Engineer: The target is a Legionella Dot/Icm T4SS effector.

Target sequence: MFRQLYKLTALPHRNLFFARSVKTMTKNSGQLVRVNAIDHDGCFGLQHMEPSEIGKRHKPVIEYLNHQKENKKYAVDYVTSSSNRQSIRLDCLNSIYNQNNLAFPVAKVLAKSLGACFDPLLLADITANRKPGFTINCINQVAQEKKLNLLKSCVSNEIVDELLQKTHTEFTFSEDKINIIYPQMHRIALYHPQASIHFNVYDDLLKQVLVPLNHFYSSYPNLIPANVILNLYYFNTVNNDSPNHELNLPSLIHSIHGTGSIDSHYYHTVRKMGEIAKNEEGELSKYYMSQYITPELLQKDFNPKFPKETYF

Starting minibinder: DFKRFFSDEEIEELYELFKNGNYEKYLKKLTEYLKKARKTVSEEDYEELFDLFEDFLVKFIFFED

This is the structural model for those sequences.
């Protein structure tokens, strides 16, 4: 018995020879991390809700999220915005058009209500080649200065719709959100390469978002980091026929287990997605990048015409 | 800039509202004038007027660089 124990203690370094390669090639274990990637319009963005009221107005879903946290024992919890409101102009104009709050102040207060971290990355940070959070800081300044309230009371929806049309022709995003979700998954995976990550997307658009996301990432799970599970939840508050305190709860549609490497250059990859979409349609494509993007196209030669510093 | 599209009285009213910090009335009047101009000026003149309005929003309301 002592000779076998002595033999085992004499060979502990054997496991170290493979520890690094095994950890980089396998799904991480130990701590669990949750990301709540939330939509705004039709989902968490209620009309006439002040951000401070989120605890009362969303009490059923907050309790659901807290029970999920306790049941899974997530060591780290995040909120990020998967809304199409990925720029200053898009958040402001859609807030006016839909008569609801800015998405990112609401997402920040939701994070506080859950005791979660807020991940501030927006697509506009990527397209403008700015640090994550630059765009949200600008949106917070607009909210603090109360200038948006002037527009809400003074400007007609016809004028706002004209502004939205111009903004959409100048800003690249996909209606299926694949280029919004991709960088968010890889950014969190970079921060937690040793953790198992549950990336939970909450959205009310089944045909326009959840179905295409499921199809795309199920077809290309190597675009999801191996330590990430992408969970797609349906959640809709606009067509709730109950009193406002009897909201629907999120319903899991599908889970996709990632098989890919963590992309430390996700800024570059996401900007390349936008270039591929533009080339396929001739003009800025905002529809379904899932129809044009493949892993092979993303791995091909870097386009030397694709600038690192673009618009803001 | 707006002088080409509005009467001298309308321009003076807008300048007085903005100078006095009455931005709510300023935006209401400007929006009203935009809606009227849509019906009365050429498409090209309306597009130019709308670009001036958008430039105002970007610089003053949206706080974009």

All structures and binding outcomes here are computed, not measured. What does R38Q/L57A/E64D do?

Analyst: Predicted affinity falls sharply, and no reliable pose emerges. Originally, binder Arg38 forms a salt bridge with target Glu162, and binder Leu57 meets target Leu151. Losing charge or hydrophobic bulk could matter, but the replacements aren't separated.

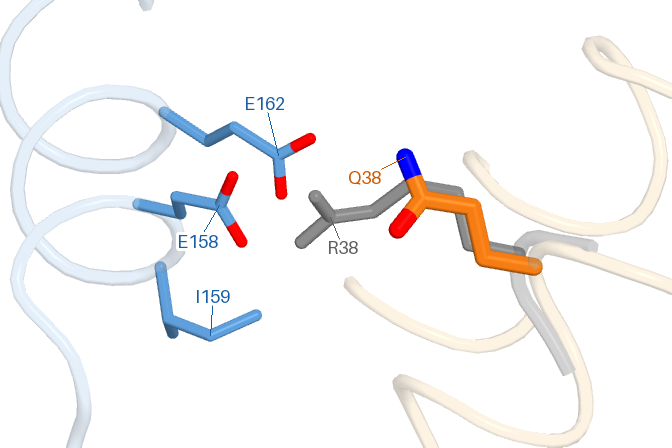
R38Q overlaid on the earlier pose near target Glu162, with the old side chain gray, the new orange and target residues blue. Only one of the repeated predictions is pictured each time, with dashes for its possible hydrogen bonds; the description keeps to bonds found in a majority of the models.

Engineer: And R38N alone, in helix 2?

Analyst: It is strongly disfavored by the calculation, again without a dependable pose. Short, neutral asparagine cannot form the bridge to target Glu162, suggesting that this pairing anchors the binder. The starting design remains the current lead.

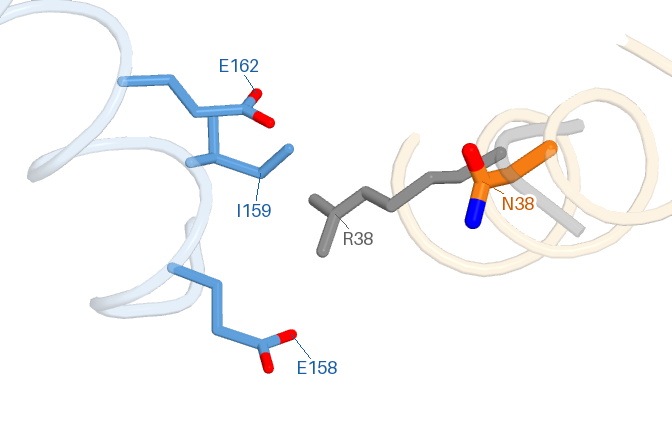
R38N overlaid on the earlier pose near target Glu158 and Glu162.

Engineer: What about L27I/F53T?

Analyst: Predicted affinity holds about level, so neither is kept. Binder Ile27 retains leucine's contacts with target Leu150, Leu151 and Cys154, while the smaller Thr53 loses target Ile159. The pose shifts, and new contacts, including binder Val58 against target Arg89, may compensate.

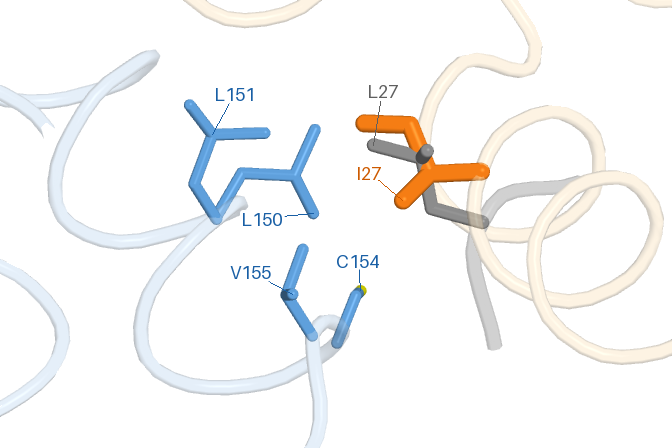
L27I beside target Leu150, Leu151 and Cys154.

Engineer: How does F62M fare, in helix 3?

Analyst: The calculation shows no real preference, and the current lead stays. Phenylalanine rests against target Cys92, whereas methionine reaches target Ile88, Ile139 and Phe312, apparently an even exchange of hydrophobic contacts.

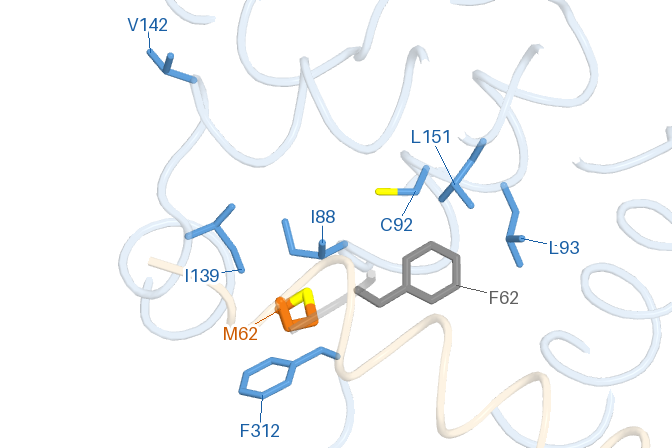
F62M among target Ile88, Cys92, Ile139 and Phe312.

Engineer: And I61V?

Analyst: Expected binding is essentially unchanged, so isoleucine stays. Valine is shorter but still touches target Leu151, which seems sufficient in this pose.

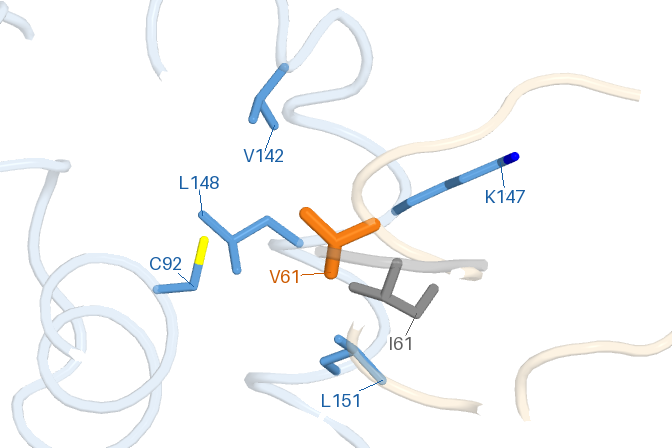
I61V near target Cys92 and Leu151.

Engineer: What happens with L27E/L34M/E64L?

Analyst: Predicted affinity decreases steeply, and the variant is dropped. In the current lead, Leu27 lies against target Leu150, Leu151 and Cys154, and Leu34 against target Ile159. A charge on that nonpolar patch could be costly, but with simultaneous replacements and no trustworthy pose, the cause is uncertain.

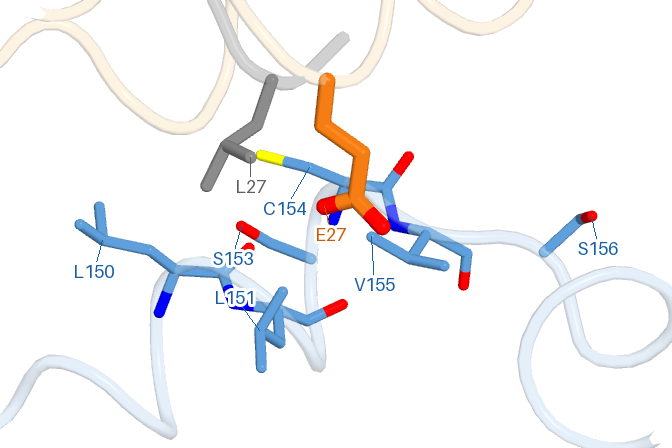
L27E overlaid on the earlier pose near target Leu150, Leu151 and Cys154.

Engineer: What about F50L/F62Y/E64V?

Analyst: This is expected to be a stronger binder and becomes the current lead. The pose shifts, and binder position 62 leaves target Cys92 for Ile88, Leu102, Ile139 and Gln144. Tyrosine keeps an aromatic ring while adding hydrogen bonds to target Asp91 and, backbone to backbone, Asn140.

Binder Leu50 keeps only target Leu163 from phenylalanine's broader footprint, and Val64 grazes target Lys147, where glutamate had no stable partner. The tyrosine plausibly contributes, though its effect isn't isolated.

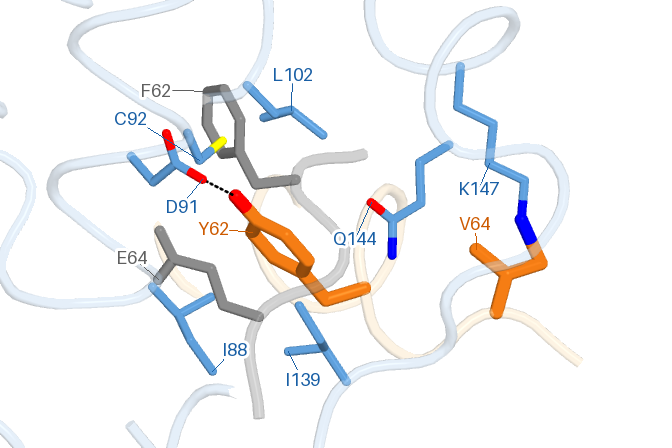
F62Y/E64V near target Ile88, Asp91, Ile139 and Lys147, with the old binder overlaid on the new pose.

Engineer: How does E24D/F60I compare?

Analyst: It is heavily disfavored by the calculation and set aside. Binder Phe60 lies against target Lys147 and Leu151, with a backbone hydrogen bond to that lysine, but isoleucine keeps only Leu151. Binder Asp24 retains target Leu150 and adds Cys154, so losing the ring is the likelier explanation.

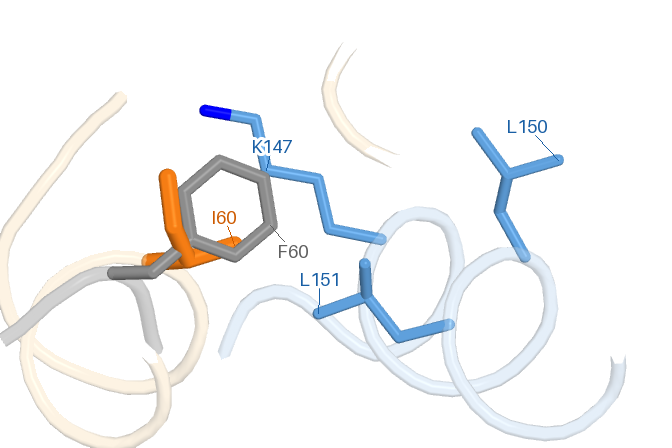
F60I beside target Lys147, Leu150 and Leu151.

Engineer: And F60P/Y62M?

Analyst: A much weaker binder is expected, so the current lead stands. No credible pose emerges. Proline may distort helix 3 while removing the ring beside target Lys147, and methionine lacks tyrosine's hydroxyl for bonding to target Asp91. Either could contribute.

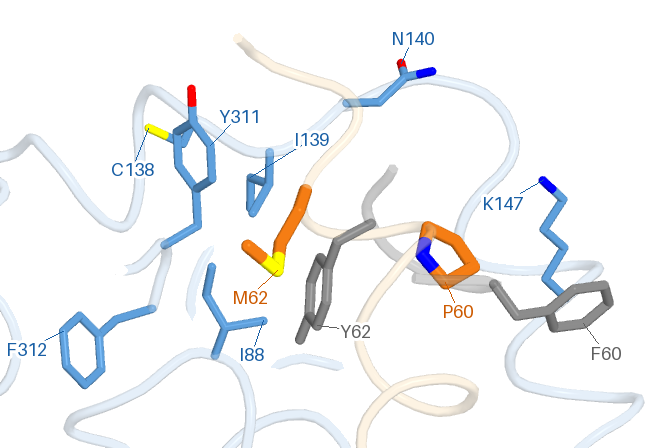
F60P/Y62M overlaid on the earlier pose near target Ile88, Ile139 and Lys147.

Engineer: What does E54A/F60Y do?

Analyst: Predicted affinity hardly moves, and neither is adopted. Binder Tyr60 loses the backbone hydrogen bond but covers target Lys147, Leu150 and Leu151, consistent with a ring suiting this spot. Binder Ala54 gives up the salt bridge to target Arg89, which binder Asp51 takes over, perhaps offsetting the loss.

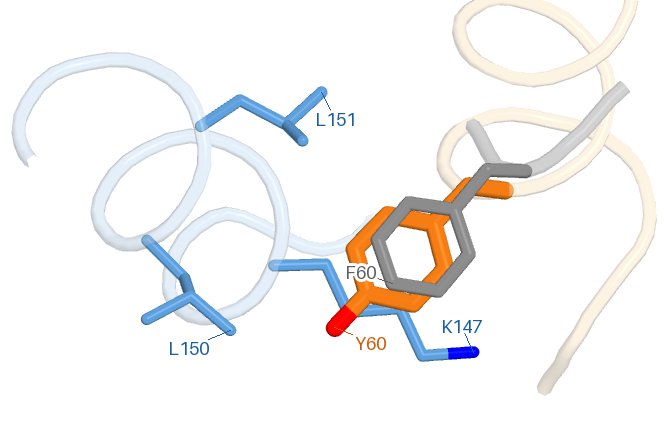
F60Y beside target Lys147, Leu150 and Leu151.

Engineer: What about L57I?

Analyst: Predicted affinity rises, making this the current lead. Binder Ile57, in helix 3, keeps target Leu151 and also reaches Ile96. Branching nearer the backbone seems to fit this hydrophobic surface better, even though binder Phe60 loses its hydrogen bond to target Lys147.

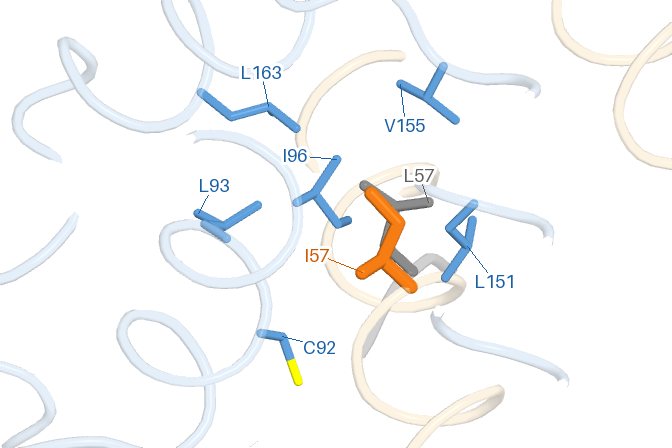
L57I near target Ile96 and Leu151.

Engineer: And T31D, in helix 2?

Analyst: It is favored by the calculation and carried forward. Threonine only brushes target Cys154 and Ile159. Aspartate settles against target Val155 and Ser156, hydrogen bonding to the serine's side chain and backbone. A short carboxylate appears well matched to the donors on this loop.

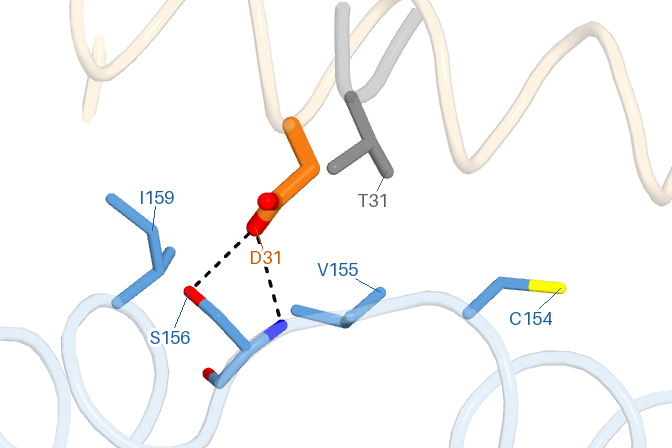
T31D beside target Val155 and Ser156.

Engineer: How does L27F/K36E/I61V fare?

Analyst: Predicted affinity decreases, so none is kept. Binder Phe27 holds target Leu151 but loses Leu150 and Cys154. Binder Val61 loses target Leu102, Leu148 and Leu151, plus the backbone hydrogen bond with Gln144. Binder position 36 has no lasting contact either way. Valine was tolerated earlier, but Ile61 is now more enclosed, so shortening it may cost more. Its share of the decline is unresolved.

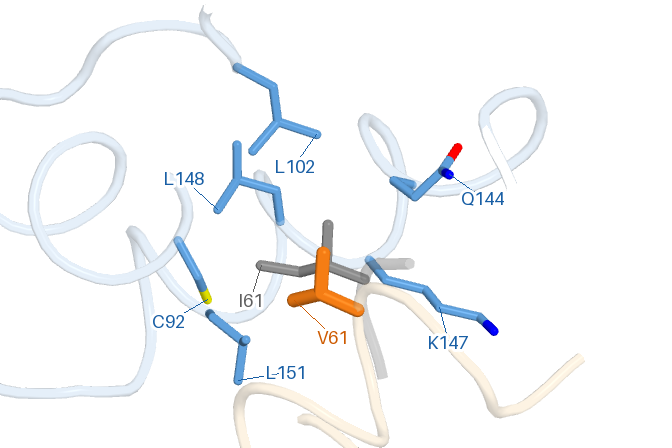
I61V among target Leu102, Gln144, Leu148 and Leu151.

Engineer: What happens with D31W?

Analyst: Predicted affinity falls a long way, and aspartate stays. Tryptophan touches target Ser156 and Ile159 but forfeits the hydrogen bonds to the serine. Bulk apparently cannot substitute for that polar fit.

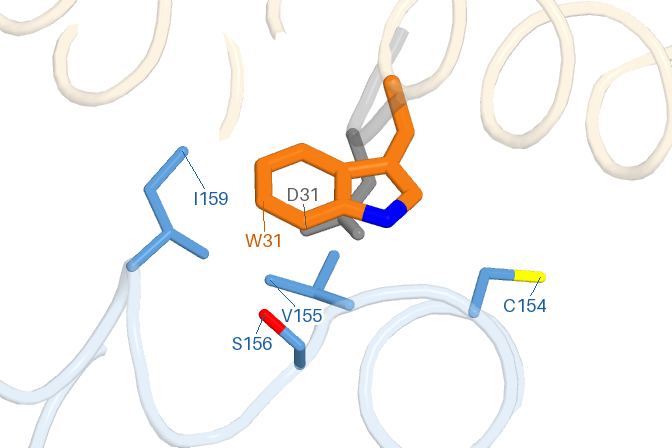
D31W near target Ser156 and Ile159.

Engineer: And E47S/D65Q?

Analyst: Predicted affinity increases, and both are kept. Binder Glu47 merely leans on target Lys166, whereas serine hydrogen bonds to it. At the binder's tail, Gln65 gains a backbone hydrogen bond to target Lys147, where aspartate had no regular partner. Either bond could help, though the contacts don't explain why glutamine's side chain would matter.

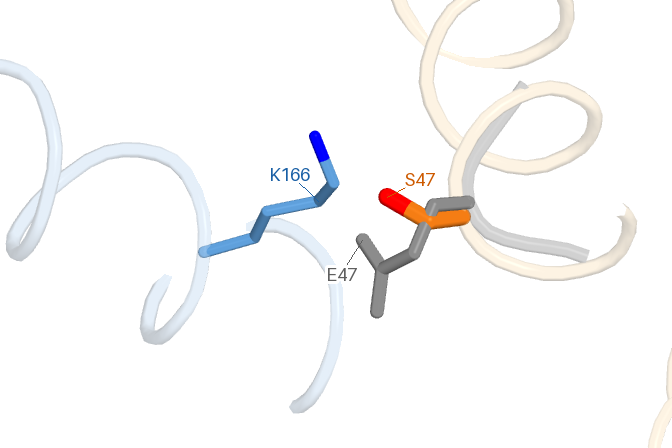
E47S beside target Lys166.

Engineer: Which design comes out best overall?

Analyst: The current lead, carrying T31D/E47S/F50L/L57I/F62Y/E64V/D65Q. It is expected to be a much stronger binder than the start, with a confidently modelled interface.

Final sequence: DFKRFFSDEEIEELYELFKNGNYEKYLKKLDEYLKKARKTVSEEDYSELLDLFEDFIVKFIYFVQ

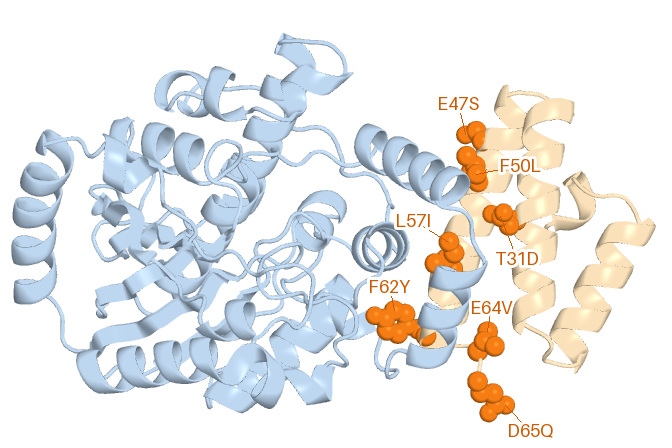
The final complex, with the target pale blue, the binder pale orange and side chains that differ from the start as orange spheres.

Engineer: What does this target want from a binder?

Analyst: The predictions favor a hydrophobic face with polar anchors. Aliphatic side chains at binder positions 27, 57 and 61, plus an aromatic ring at 60, gather around target Leu151. Binder Leu50 and Phe53 cover target Leu163. Binder Tyr62 meets target Ile139, although its bond to target Asp91 is absent from the final model.

The preferred anchors are binder Arg38 against target Glu158 and Glu162, binder Asp31 at target Ser156, and possibly binder Ser47 at target Lys166. The predictions argue against asparagine at binder position 38 and tryptophan at 31. Less certainly, because those replacements came in combinations, they also disfavor charge or a large ring at 27, alanine at 57, and isoleucine or proline at 60.